Scientist: The target is guanine nucleotide exchange factor MSS4: MEQDLVSADGKNSRAVLCQRCGCRVLSVGVATLAKRELLLPSMRKKSSLSESSSPDCELLAEHWLVHDMFTFENVGFTKDVGSIKYLVCADCEVGPIGWHSLEEKSNFYVALERVRHE

The starting nanobody, numbered sequentially along its chain, is: QVQLVETGGGLVQPGGSLRLSCTASGFIFSERDMYWVRQAPGKGLEWLSEISSDGSSTSYADSVKGRFTISRDNAKNTLYLQMNSLQPDDTAVYFCAKAIILDFRPGVEAMYWGQGTQVTVSS

In silico complex, binder last:
Amino acid sequence: MEQDLVSADGKNSRAVLCQRCGCRVLSVGVATLAKRELLLPSMRKKSSLSESSSPDCELLAEHWLVHDMFTFENVGFTKDVGSIKYLVCADCEVGPIGWHSLEEKSNFYVALERVRHE
Amino acid sequence: QVQLVETGGGLVQPGGSLRLSCTASGFIFSERDMYWVRQAPGKGLEWLSEISSDGSSTSYADSVKGRFTISRDNAKNTLYLQMNSLQPDDTAVYFCAKAIILDFRPGVEAMYWGQGTQVTVSS
């Protein structure tokens, strides 16, 4: 339930972890829940025979929001893809797990569906 | 877990030199390209230098070319930046960075930064 993930002060009540390797992405109490639709590339590889001119993306509606990239633990950032940087697990390199717009310099998002909570 | 720990920063006079070190753990250091980047007060991150995984290839931003030298010791899991002829506009937090290999968008570069070490160039 959403209530189990958000404490009374509006912050994440559980640590945020990589789904694949379990390394910590965010400590308890450092992020707020943002309800915003953001388009992230799929984490699944496409078959080589299904090469398409359209990127395989997912629209994700719930994200952990922080305002300082150094609040993240074990998170890497892509170079700019247009005006966007994507966030990935620094340890196992799976991703993208998150999204950052260069036009919103203080906003960094990690998708709830792409991480684990403990 | 990946850890990058930068050391060797400090206060230095214009024209001086410093050698930064970055100790790496949590990954196979000898298999990854490494970078130095910096962030001056009120500015974005600036790429400075890159070194290939085996140390055979290096590159530099024009702003530091000829003054800075990147090197690595794969036996010690350590990256270095020798900085000579330092000037006040070199004042910044200096970060060691590890290359990340992406599956979801081949050809897109990604990196993970350490905590940084402060370099202050002032008379």

Colleague: All the structures and binding effects we discuss are computed predictions rather than measurements.

Scientist: The first round changes the binder's CDR3 loop: F to Y at position 104 and M to Q at position 111. F104 sits against target P41, Y86, V88, G95 and P96, while M111 forms a backbone hydrogen bond with target F77. What happens?

Colleague: The predicted effect is negative, and no reliable pose emerges. Added polarity may suit that largely nonpolar patch poorly, but either mutation could be responsible. The starting design remains the incumbent.

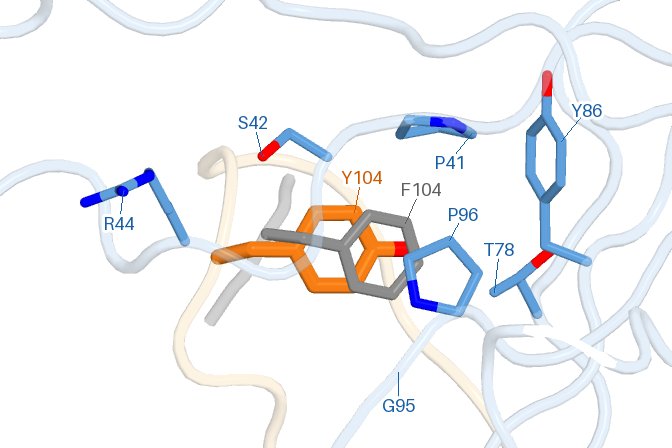
F to Y at position 104, with the old side chain gray, the new one orange, and target residues including P41, Y86 and P96 blue. Only one of the repeated predictions is pictured each time, with dashes for its possible hydrogen bonds; the text counts only contacts that most of the models share.

Scientist: What about I to A at position 100 with F to N at position 104? I100 touches target G76, V88 and E93, and F104 covers the patch you just mentioned.

Colleague: The modelled interface deteriorates sharply, leaving the binder's placement uncertain. Both mutations remove hydrophobic bulk, which probably costs packing around target V88.

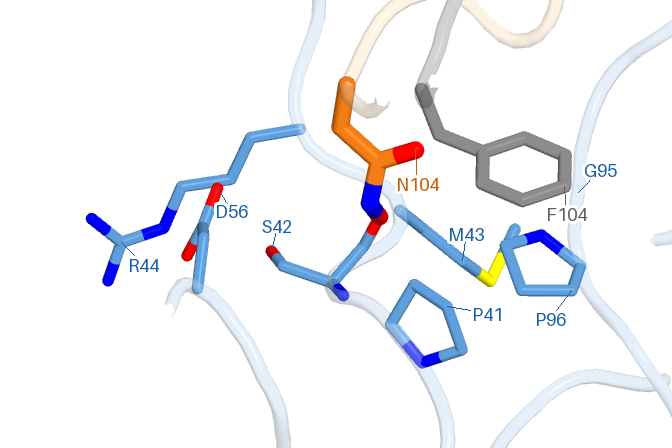
F to N at position 104, near target P41, G95 and P96.

Scientist: Next come I to V at position 100 and Y to F at position 112. I100 contacts target V88, and Y112 rests against target N74 and A90.

Colleague: This pair is expected to hurt badly. Only a methylene and a hydroxyl are lost, and without a dependable pose, contacts cannot explain so large an effect.

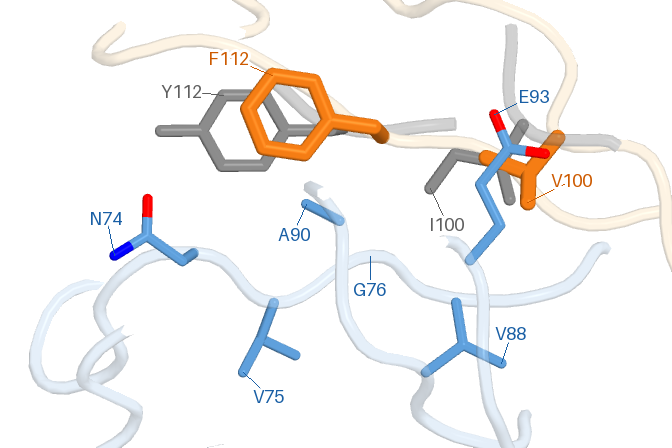
Y to F at position 112 and I to V at position 100, with target N74, V88, A90 and E93.

Scientist: And R to K at position 32, in CDR1, with Y to T at position 112? R32 makes a salt bridge to target E93, while Y112 lies against target N74 and A90.

Colleague: The predicted effect is strongly negative, with no clear binding arrangement. Lysine keeps the charge but changes its reach, and threonine lacks the ring; either might matter.

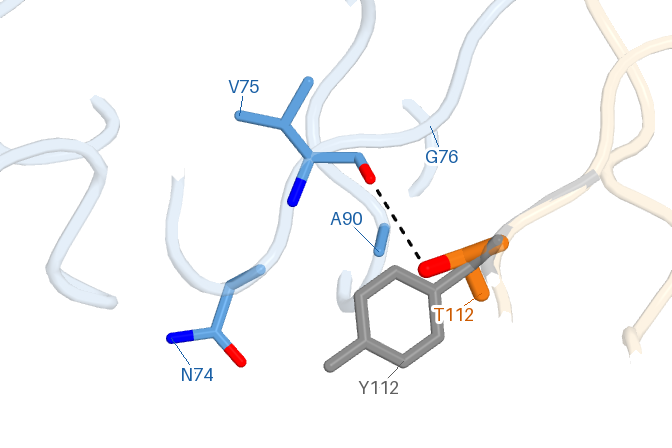
Y to T at position 112, beside target N74, V75, G76 and A90.

Scientist: This round pairs K to V at position 98 with Y to R at position 112. K98 also forms a salt bridge with target E93, and Y112 has the same contacts as before.

Colleague: The modelled interface deteriorates greatly. New contacts are uncertain, but valine cannot make that bridge, and arginine may be a poor substitute for a ring beside target A90.

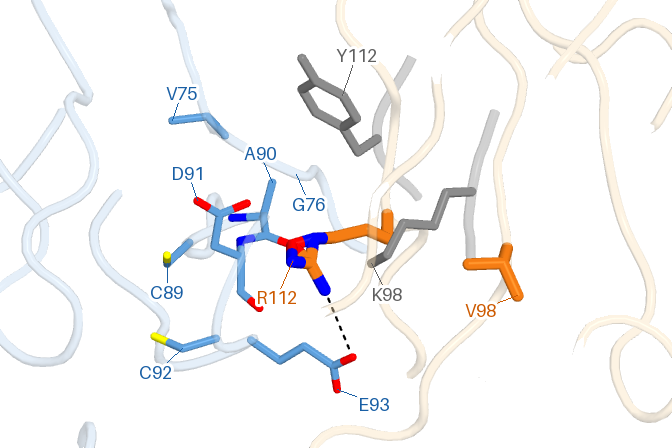
Y to R at position 112 and K to V at position 98, near target V75, A90, D91 and E93.

Scientist: How about K to I at position 98 and E to F at position 109? K98 pairs with target E93. E109 holds target K79 through packing, a salt bridge and a backbone hydrogen bond.

Colleague: Together they are expected to hurt severely, and the binder cannot be placed reliably. Removing both charged partners is a plausible cause.

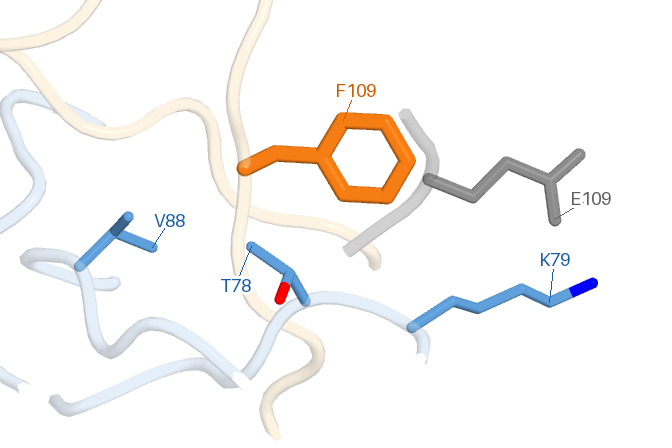
E to F at position 109, laid onto the incumbent's pose, with target T78, K79 and V88.

Scientist: Then E to Y at position 109 and Y to L at position 112, replacing the partners of target K79 and of target N74 and A90?

Colleague: A large negative effect is predicted, with the pose unresolved. Tyrosine lacks the negative charge that complements target K79, and leucine may fit less well than a flat ring.

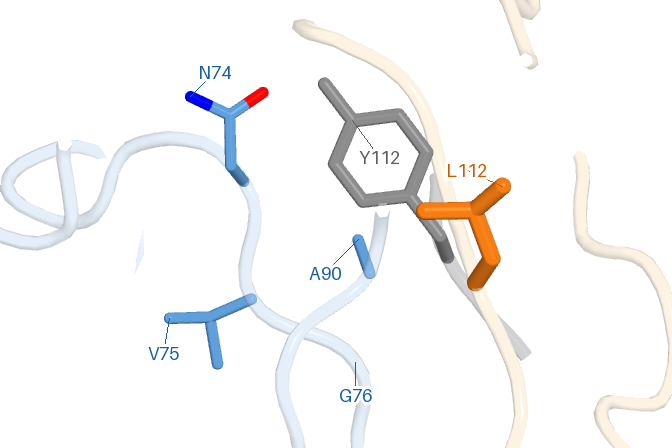
Y to L at position 112, with target N74, V75, G76 and A90.

Scientist: Now I to R at position 101 and V to H at position 108. I101 hydrogen-bonds through its backbone to target E93, and V108 touches target T78 and V81.

Colleague: The modelled interface deteriorates, and no trustworthy pose shows why. Arginine could in principle keep the backbone bond, so side-chain fit or loop shape may be involved.

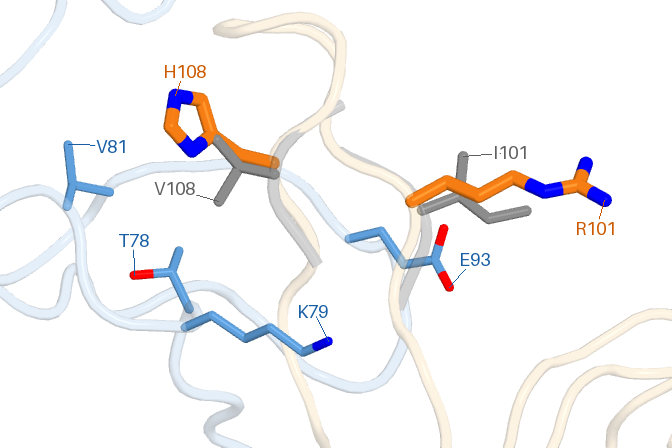
V to H at position 108 and I to R at position 101, with target T78, K79, V81 and E93.

Scientist: Suppose V to H at position 108 comes with A to Y at position 110. Both original residues contact target T78.

Colleague: That is expected to hurt, so the starting design is still the incumbent. The geometry is uncertain, though larger side chains might crowd the target strand at T78.

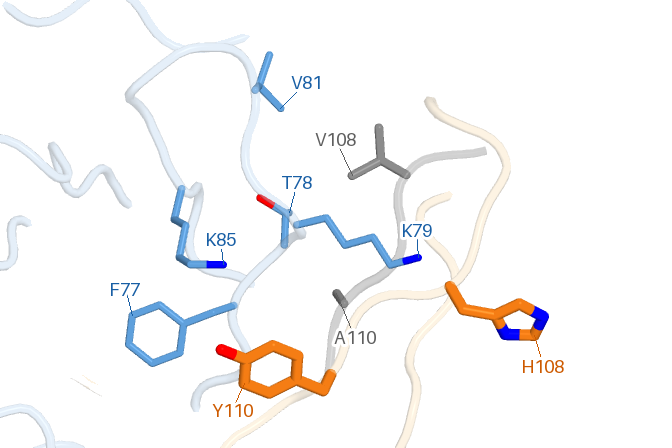
A to Y at position 110 and V to H at position 108, near target F77, T78, K79 and V81.

Scientist: What of D to E at position 103 with Y to F at position 112? D103 lies against target K45, and Y112 against target N74 and A90.

Colleague: The modelled interface improves, making this the incumbent. The pose shifts: E103 forms a salt bridge with target R20 and a backbone hydrogen bond with target E93, while F112 adds target V75 to the old contacts. Binder R105 gains a hydrogen bond to the target's S42 backbone, and binder F104 leaves target P41, Y86 and V88.

Glutamate's extra reach may enable the new bridge, though neither mutation is tested alone. Since F112 is acceptable here, its earlier partner, valine at position 100, becomes the likelier cause of that setback.

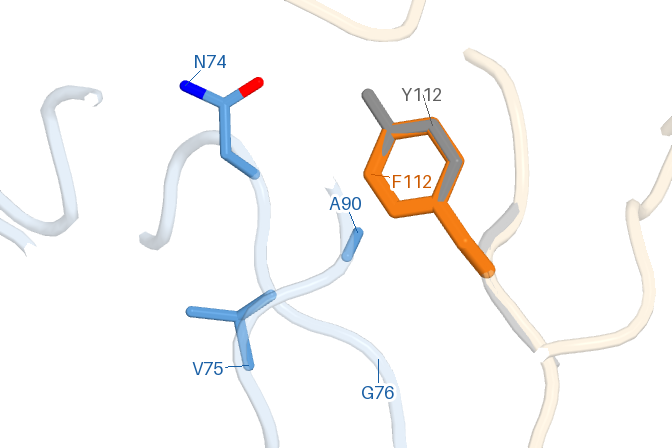
Y to F at position 112, alongside target N74, V75, G76 and A90.

Scientist: On that background come F to Y at position 104 and R to F at position 105. F104 now touches target K45, while R105 bonds to target S42 and contacts target L49.

Colleague: The predicted effect is positive, and both mutations carry forward. Y104 lies along target M43, R44 and K45, and F105 settles against target P41, Y86 and P96. The new ring plausibly refills the patch that binder F104 vacated. Y104 also has different surroundings from the starting F104, which may explain the contrast with the first round.

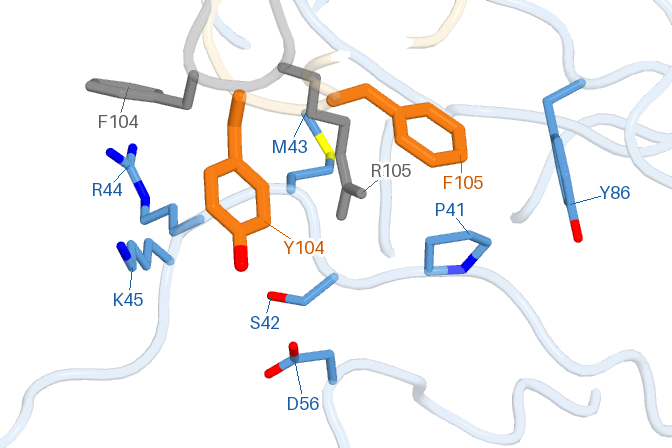
R to F at position 105 and F to Y at position 104, with target P41, M43, R44, K45 and Y86.

Scientist: Next are R to L at position 32 and E to D at position 109. The old residues form salt bridges with target E93 and K79, respectively.

Colleague: They are expected to hurt substantially. L32 has no lasting contact with the target, whereas D109 keeps the same interactions with target K79. That points toward the lost E93 bridge, without clearing the shorter aspartate.

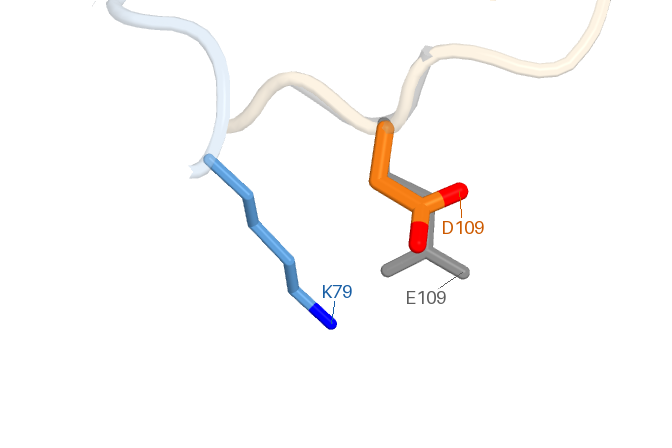
E to D at position 109, beside target K79.

Scientist: And E to W at position 103 with V to Q at position 108? E103 engages target R20 and the E93 backbone, while V108 touches target T78 and V81.

Colleague: The modelled interface deteriorates markedly. W103 loses both interactions and only grazes target K45, and Q108 retains just target V81. Binder V2 and Y104 also lose target D91 and R44, respectively. Losing the glutamate's anchoring probably contributes.

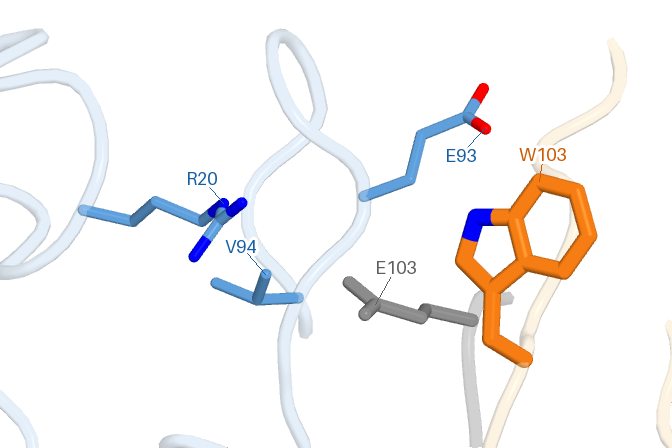
E to W at position 103, with target R20, E93 and V94.

Scientist: What follows from I to T at position 101 and Y to G at position 104? I101 has its backbone bond to target E93, and Y104 covers target M43 through K45.

Colleague: The predicted effect is heavily negative, with no convincing pose. Glycine removes the ring and may loosen the loop, although threonine could share the blame.

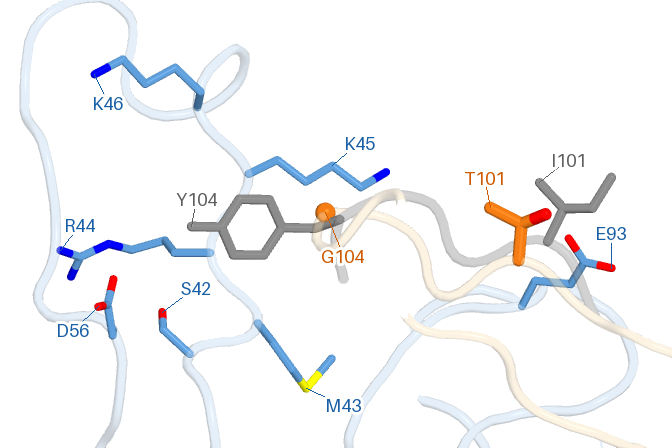
Y to G at position 104 and I to T at position 101, near target M43, R44, K45 and E93.

Scientist: Consider A to E at position 99 and F to Y at position 105. A99 just brushes target E93, and F105 contacts target P41, Y86 and P96.

Colleague: This pair is expected to help and joins the incumbent. E99 still hardly contacts target E93. Y105 keeps target P41 and P96, exchanges Y86 for K46, S48 and L49, and hydrogen-bonds to the S42 backbone. Binder V2 and V108 lose target D91 and V81, respectively. Tyrosine's combination of packing and hydrogen bonding is the likelier benefit, but E99 may contribute.

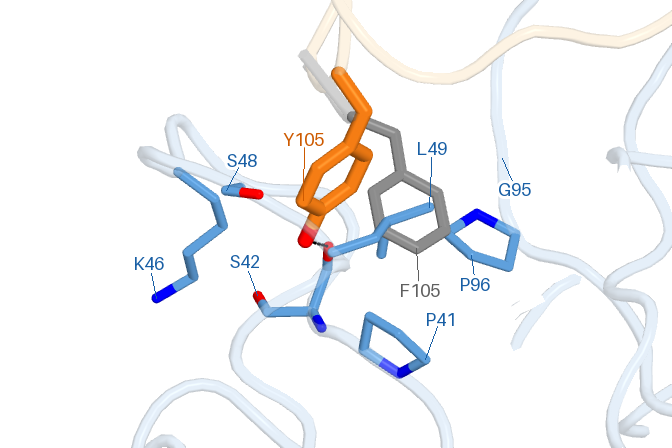
F to Y at position 105, among target P41, S42, K46, S48, L49 and P96.

Scientist: Which design comes out best overall?

Colleague: The one carrying E99, E103, Y104, Y105 and F112. Its modelled interface improves greatly over the start, though the structure is only moderately certain: QVQLVETGGGLVQPGGSLRLSCTASGFIFSERDMYWVRQAPGKGLEWLSEISSDGSSTSYADSVKGRFTISRDNAKNTLYLQMNSLQPDDTAVYFCAKEIILEYYPGVEAMFWGQGTQVTVSS

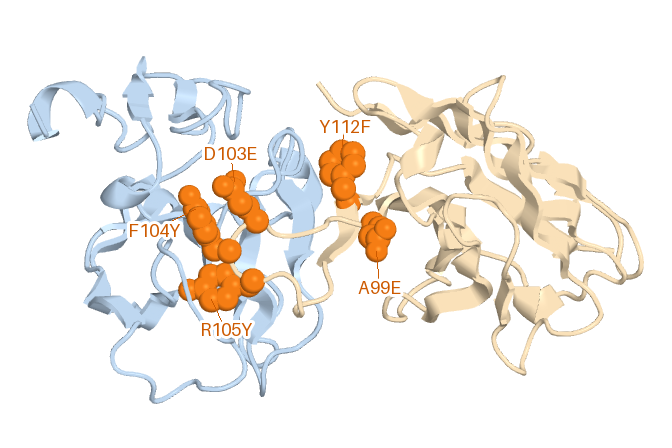
The final complex, with the target pale blue, the binder pale orange and side chains that differ from the start as orange spheres.

Scientist: So what does MSS4 want from a binder?

Colleague: The predictions favor complementary charges: binder R32 and K98 facing target E93, E103 reaching target R20, and E109 meeting target K79. They also favor aromatic rings, with Y104 along target M43 to K45, Y105 by target P41, S42 and P96, and F112 against target N74 to G76 and A90.

Hydrophobic I100 and L102 cover target V88, and the backbones of binder E109 and M111 pair with target K79 and F77. The binder's framework residues L45, F95 and W113, never varied, cover target M69, F70 and F77.

Because the mutations come in pairs, individual preferences remain inferences. Still, the predictions argue against removing the salt bridges, shrinking binder I100, losing the rings at positions 104 and 112, or putting bulkier residues at 108 and 110.